# Mutating a minibinder against a VapC45 PIN-like protein

The target is a VapC45 PIN-like domain-containing protein from Chloroflexota.

Target sequence: MRLFFDESMGTKVPGALLHIGVPGAEDIERPKRGGPIQQGAADPAWLRWVGQHGYLGLSEDTAILQSVALVDLIRLSNCGLVFLKTGQAPRWEVLRLLLIRWEWLQAVERDVPRPFAFVLGRNRRARRVL

Starting binder: NRRRRRRRRRRLRRLLRRLKRRFARSNPTPEQRARYKDLIGSLIFNFINITTGDEDDDDEDFEEDVEEFLKAADEIEKLLRSIQ

Modelled complex:
Amino acid sequence: MRLFFDESMGTKVPGALLHIGVPGAEDIERPKRGGPIQQGAADPAWLRWVGQHGYLGLSEDTAILQSVALVDLIRLSNCGLVFLKTGQAPRWEVLRLLLIRWEWLQAVERDVPRPFAFVLGRNRRARRVL
Amino acid sequence: NRRRRRRRRRRLRRLLRRLKRRFARSNPTPEQRARYKDLIGSLIFNFINITTGDEDDDDEDFEEDVEEFLKAADEIEKLLRSIQ
């Protein structure tokens, strides 16, 4: 499973996953200096990149789903995305949610035809939005 | 409860496989193929929810996922009947 954490996810959660070496995580990417996506990059840039390279995109910025233009881009770029509706949850709670639902993440990345977008809530339940 | 959920999962897996086979043998228009892609995405998503739920305490959530799976399956059946 190859994961891209957008800027809304911060650095602590992807950093923790990378440091502990979670089974099934082939690659963990985020916006960073010297990477393909820089910090502060606009949403279209990382959405196109995620779709082009077949990453599973993770974001806490559900406002993306309110933009007709960005939703169209998700479709056109053939993205697979999971949005976390975690509110202002502390980073350890976000990490916990991802680990509890790790098998689910692997299954949707592997098996669901793209494009797709899901919203995963703090209650561990997901809904399909695209 | 665990036994009942296992039997339900097996039945749903068989239905998923059968609908995929029936579509693979059909001759859909590009429009019908696009509609199938959306419906099978819903079917697979709901099946994943049914099979990867941890020891879900809430039978209501399980039955909701099954209901959504069966709705998507019914729409695929309707689509298959409309293909020449």

All structures and outcomes here are computed rather than measured, with each effect judged by comparing predicted interfaces.

## Trial 1: F45L/I48N/D61S/E64Y

In the binder's second helix, F45 packs against target F118, A126, R127 and R128, and I48 against target W104, A107 and V108. In its third helix, D61 and E64 form salt bridges with target R125. The F45L/I48N/D61S/E64Y variant is predicted to bind far more weakly and has no reliable placement on the target. Losing nonpolar packing and charge pairing together is a plausible cause, though no mutation can be singled out. The starting sequence remains the working design.

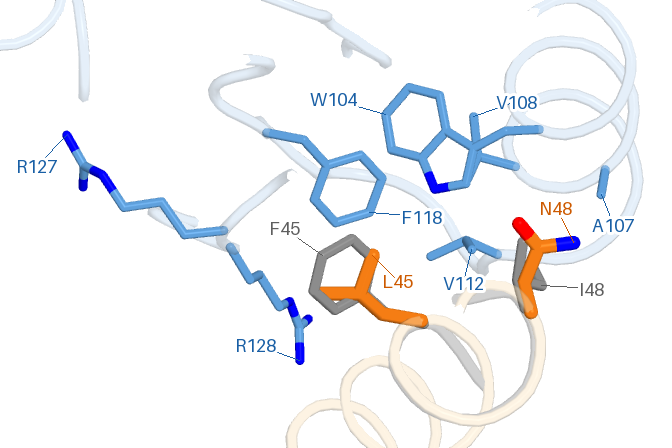
F45L/I48N overlaid on the starting complex near target W104, V108 and F118, with old side chains gray, new ones orange and target residues blue. Only one of the repeated predictions is pictured each time, with dashes for its possible hydrogen bonds; only those that persist from model to model count as bonds in the text.

## Trial 2: K37D/T52Y

Binder K37, in helix 2, hydrogen-bonds to the backbone of target R114. At the end of that helix, T52 rests on target W104 and makes a backbone hydrogen bond to target R101. K37D/T52Y gives a much poorer predicted binder and is dropped. Its position is uncertain, but aspartate cannot donate lysine's hydrogen bond, and tyrosine may be too bulky.

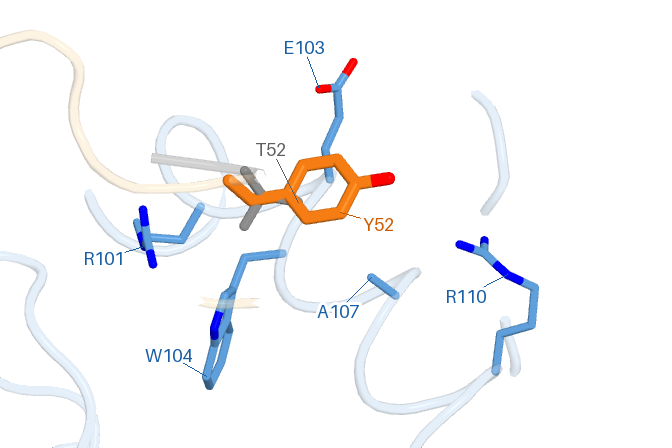
T52Y beside target R101, E103 and W104.

## Trial 3: F45W

F45W enlarges the binder ring that lies against target F118 and A126 through R128. This mutation alone is predicted to be very harmful, so phenylalanine stays. No dependable pose emerges. Since both residues are aromatic, the site probably selects for size and shape as well as hydrophobicity.

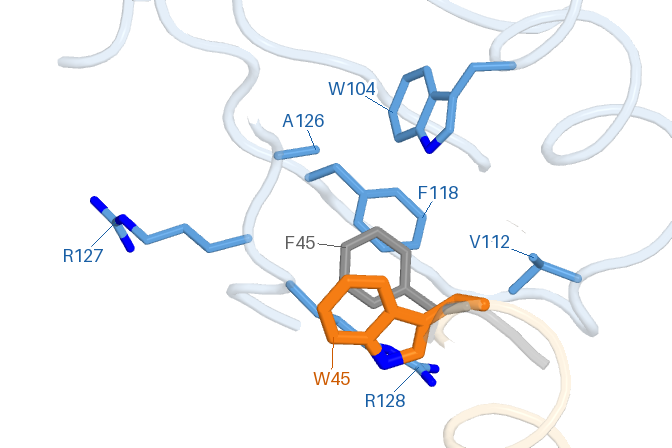
F45W among target F118, A126, R127 and R128.

## Trial 4: P28A/N49S

Binder P28 sits in a loop without lasting target contact, while N49 in helix 2 hydrogen-bonds to target W104. With P28A/N49S, the design is predicted to bind much more weakly, and neither mutation is kept. The binding geometry becomes unclear. Serine may be too short to reach the tryptophan, or removing proline may loosen the loop leading into helix 2.

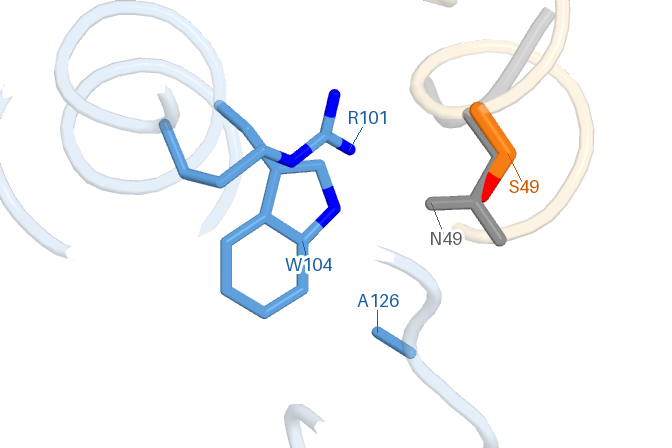
N49S near target R101, W104 and A126.

## Trial 5: D61Y/L70K

Both positions lie in binder helix 3, where D61 lies against target R125 and pairs with its charge, and L70 makes no regular target contact. D61Y/L70K is predicted to bind more tightly and becomes the working design. Y61 gives up the salt bridge but still packs against the arginine, while K70 stays off the target. An aromatic ring offers a broad surface for arginine to lie on, making Y61 the likelier contributor, although the pair is not separated.

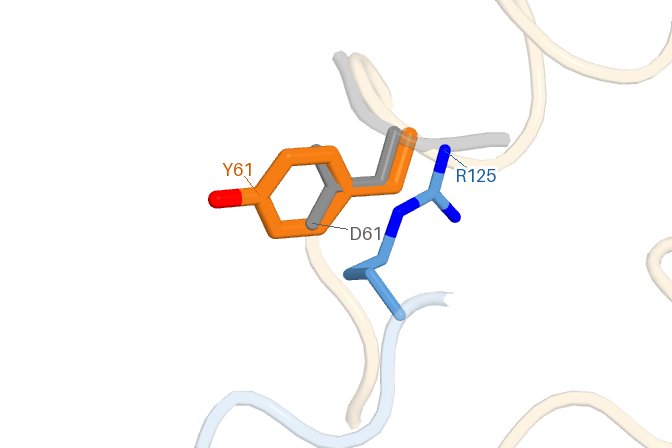
D61Y next to target R125.

## Trial 6: I48T/Y61M

Binder I48 covers target W104, A107 and V108, and Y61 lies on target R125. I48T/Y61M is predicted to be very harmful and is discarded. T48 retains target A107 and V108 but misses W104, while M61 still meets R125. Binder S42 also loses its hydrogen bond to target R128. A smaller, polar side chain probably covers the nonpolar patch poorly, and losing the ring at 61 may add to the cost.

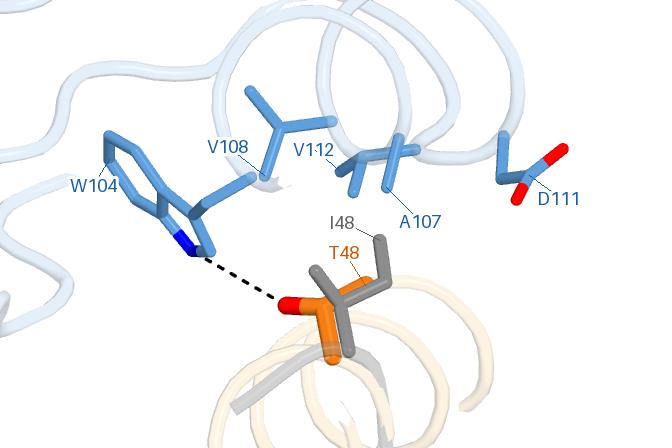
I48T facing target W104, A107 and V108.

## Trial 7: T52D/D65H

In the working design, T52 leans on target E103 and W104, and D65 in helix 3 forms a salt bridge with target R125. T52D/D65H makes a poorer predicted binder and is set aside. D52 puts negative charge close to target E103, suggesting repulsion, and H65 only grazes target A126. Binder S42, I48 and E64 also lose contacts with target R128, W104 and R125, respectively, so the cost may be spread across the interface.

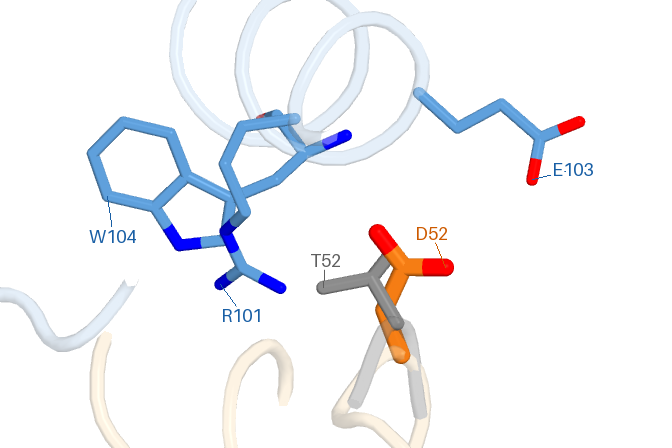
T52D with target R101, E103 and W104.

## Trial 8: I44Y/I48V

Binder I44 packs against target D111 and V112, one helical turn from I48 on target W104, A107 and V108. Predicted binding is far weaker with I44Y/I48V, so both isoleucines remain. The variant cannot be placed with confidence. Tyrosine may crowd one site, or valine may underfill the other.

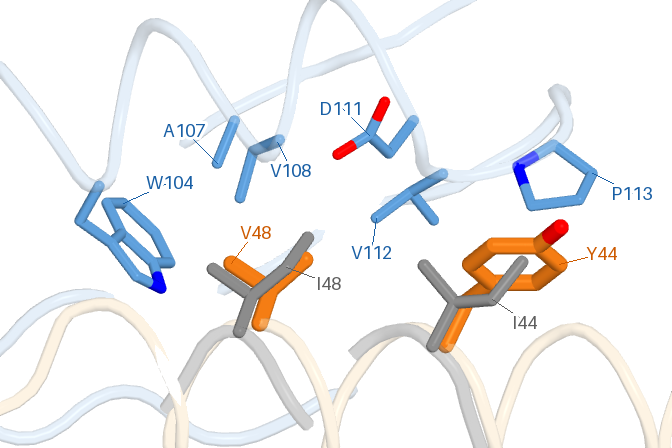
I44Y/I48V opposite target W104, V108, D111 and V112.

## Trial 9: D38E/I44Y/T52F/D54Y

Binder D38, in helix 2, makes a backbone hydrogen bond to target R128. Binder I44 meets target D111 and V112, T52 meets target E103 and W104, and loop residue D54 brushes target R124. D38E/I44Y/T52F/D54Y is a much poorer predicted binder and is not retained. Three added rings may be hard to accommodate, but without a trustworthy pose the cause remains open.

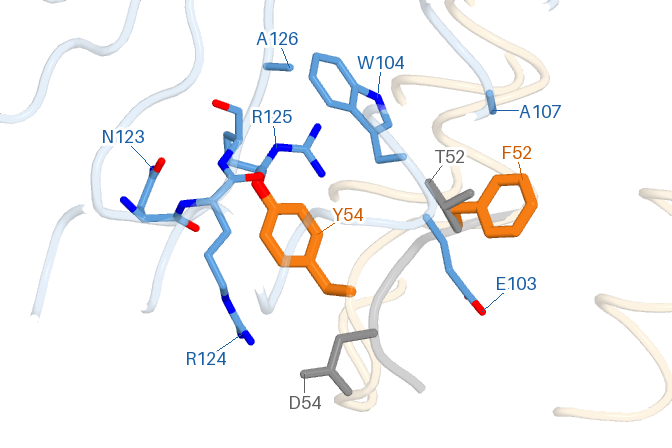
T52F/D54Y near target E103, W104 and R124.

## Trial 10: D38N/I48L

D38N/I48L neutralizes the binder aspartate whose backbone bonds to target R128 and reshapes the side chain on target W104, A107 and V108. The pair is predicted to be very harmful, leaving the working design unchanged. No clear binding arrangement is found. Leucine matches isoleucine in size, so the difficulty could be its different branching, or else the charge lost at 38.

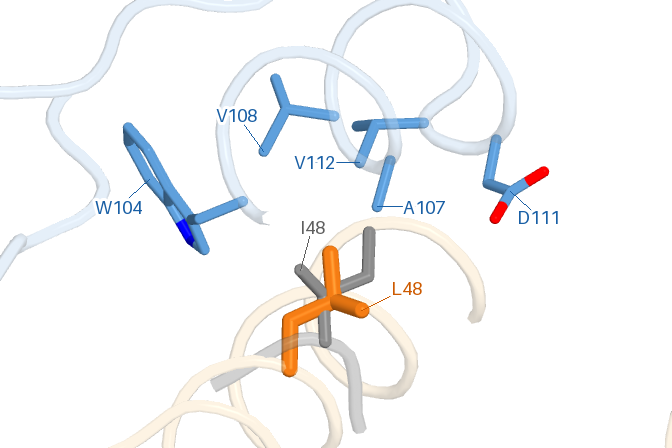
I48L against target W104, A107 and V108.

## Trial 11: D38E

D38E keeps the charge of binder D38, whose backbone bonds to target R128, and lengthens its side chain by one carbon. The variant is predicted to bind more weakly and is dropped. E38 makes only marginal contact with the arginine, and binder S42 loses its hydrogen bond to it. The longer side chain may disturb how the arginine sits against helix 2.

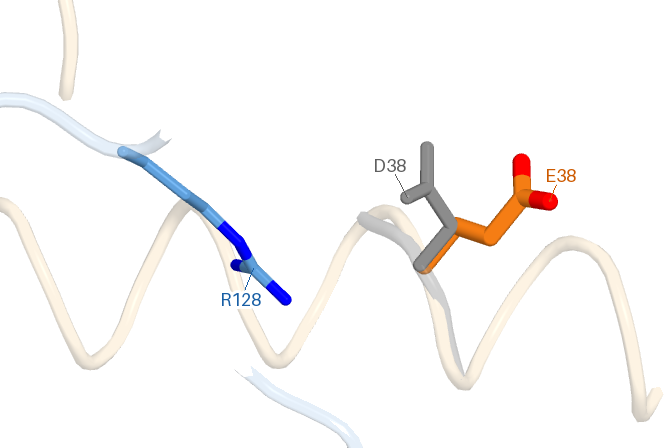
D38E beside target R128.

## Trial 12: L19A/D57E

Neither binder L19, in helix 1, nor D57, in the loop between helices 2 and 3, touches the target consistently. L19A/D57E is predicted to be helpful, and both mutations enter the working design. A19 remains out of contact, whereas E57 forms a salt bridge with target R125. Glutamate's extra reach is the likely explanation, though an indirect effect of L19A cannot be excluded.

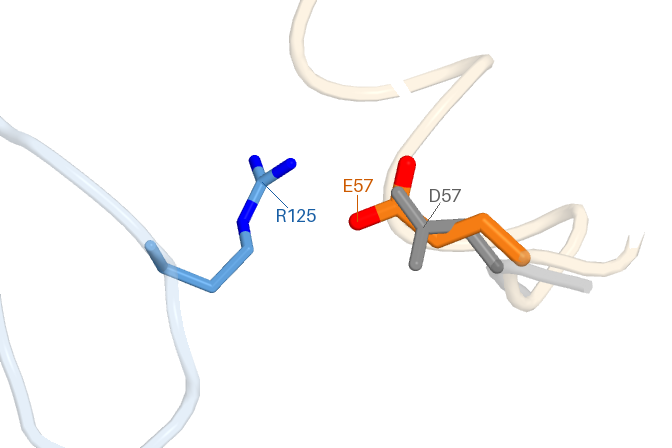
D57E near target R125.

## Trial 13: D38R/I48L/T52F/G53D

Binder D38 bonds through its backbone to target R128, I48 and T52 both touch target W104 and its neighbours, and loop residue G53 skims target R101. The design carrying D38R/I48L/T52F/G53D is predicted to bind far more weakly and is discarded.

R38 scarcely meets target R128, which gains a bond to the backbone of binder G41, and D53 finds no stable partner. F52 spreads over target E103, W104 and A107, while binder L48 and N49 lose their contacts with W104. Binder I44 and E64 also release target V112 and R125, respectively. The new ring may displace its neighbours, but the four effects cannot be disentangled.

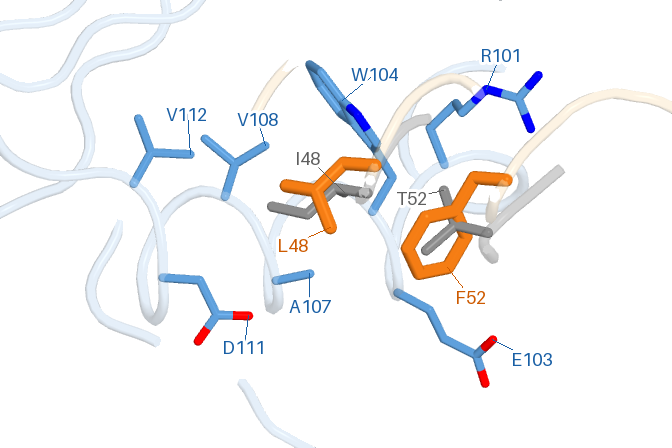
I48L/T52F along target E103, W104, A107 and V108.

## Trial 14: D65N

D65N replaces a binder aspartate that pairs with target R125 by its neutral counterpart. The result is a better predicted binder and the new working design. N65 has no persistent target contact, and target R125 exchanges binder E57 and E64 for D58 and E60. Target R128 gains a salt bridge with binder D38 and loses its bond to S42. Removing one of several competing acids may let R125 settle into a better arrangement.

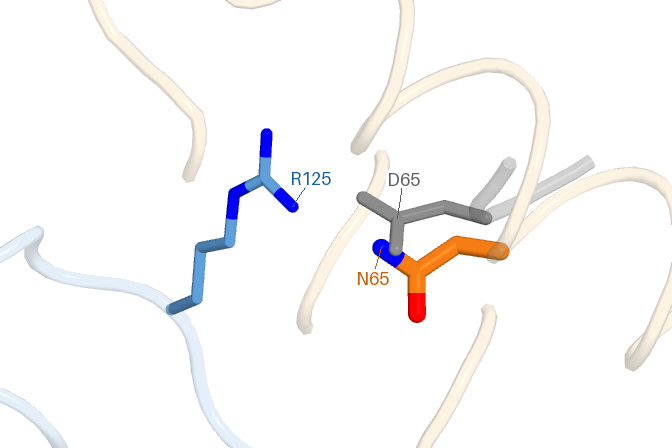
D65N with target R125.

## Trial 15: T51V/G53L/D54G/A72V

Binder T51 in helix 2 and A72 in helix 3 have no regular target partners, while loop residues G53 and D54 lightly touch target R101 and I100, respectively. Tighter binding is predicted for T51V/G53L/D54G/A72V, and all four mutations are carried forward.

Of the new residues, only L53 even grazes the target, at R101, so direct contacts do not explain the gain. Elsewhere, binder E57 pairs with target R124, and target R128 trades its salt bridge with binder D38 for hydrogen bonds to S42 and the backbone of G41. A reshaped loop may position existing side chains better.

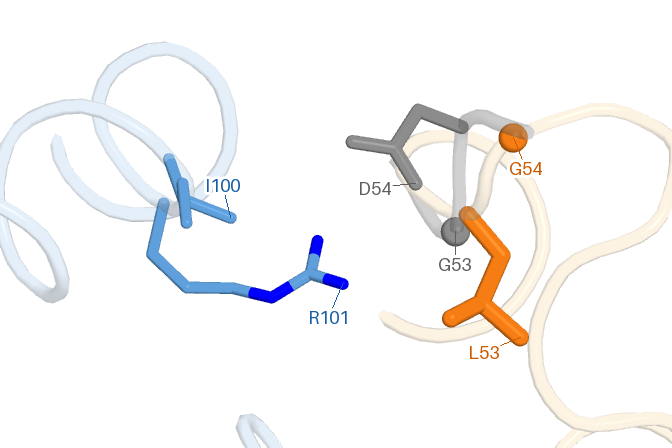
G53L/D54G near target I100 and R101.

## Trial 16: Y61K

Binder Y61 now both lies against target R125 and hydrogen-bonds to the backbone of target A126. Y61K is predicted to be very harmful, so tyrosine is retained. K61 places positive charge beside R125, which loses its salt bridges to binder D58 and E60 and gains one to E64. Binder K37 also comes away from target P113. Repulsion probably compounds the loss of tyrosine's packing and hydrogen bond.

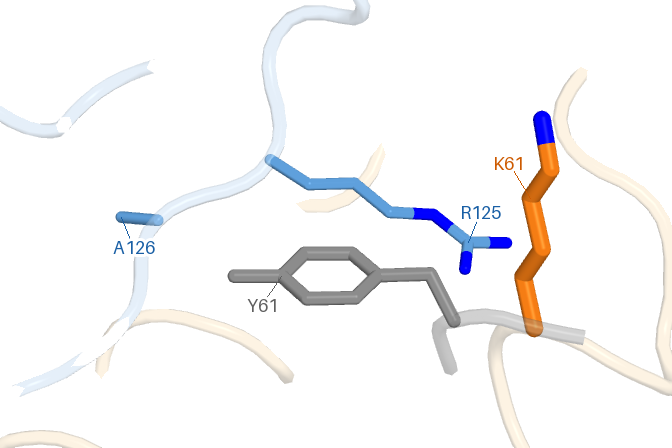
Y61K beside target R125 and A126.

## Trial 17: T52S

Binder T52 rests on target W104 and bonds through its backbone to target R101. T52S, which removes a methyl group, is predicted to be harmless but brings no clear gain, so threonine stays. S52 still packs against the tryptophan, though the backbone bond is absent. Neither that bond nor the methyl group appears essential.

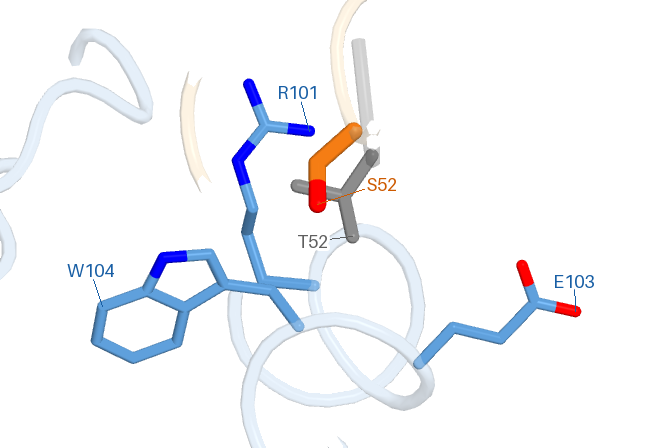
T52S among target R101, E103 and W104.

## The final design

The best design is the one from trial 15, a far better predicted binder than the start, with a confidently modelled interface. It carries L19A/T51V/G53L/D54G/D57E/D61Y/D65N/L70K/A72V.

Final sequence: NRRRRRRRRRRLRRLLRRAKRRFARSNPTPEQRARYKDLIGSLIFNFINIVTLGEDEDDEYFEENVEEFKKVADEIEKLLRSIQ

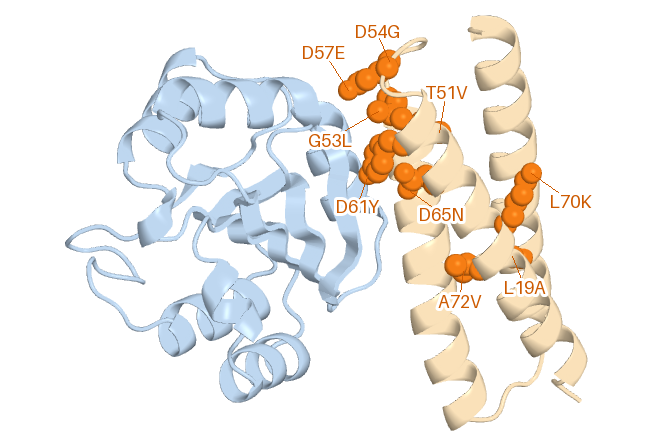
The whole final complex, with the target pale blue, the binder pale orange and side chains that differ from the start as orange spheres.

## What this target wants from a binder

The predictions favor preserving the nonpolar face of binder helix 2: I44 on target D111 and V112, F45 on target F118 and A126 through R128, and I48 on target W104, A107 and V108. Tryptophan at 45 is disfavored on its own. Every variant altering 44 or 48 also fares badly, though always with other mutations present.

Around this face, the favored designs keep hydrogen bonds from binder K37 to the backbone of target R114 and from binder N49 to target W104. In the final model, binder G41 and S42 hold target R128. Aspartate is preferred to glutamate at binder position 38, and a small threonine or serine suits position 52. Variants with an aromatic residue at 52, or an acid there beside target E103, are disfavored, again only in combination.

Near target R125, the predictions favor tyrosine at binder position 61 and argue strongly against lysine. Binder D58 and E60 pair with that arginine, while E57 reaches target R101 and R124. The placement of these acids seems to matter more than their number, since neutralizing binder D65 improves predicted binding.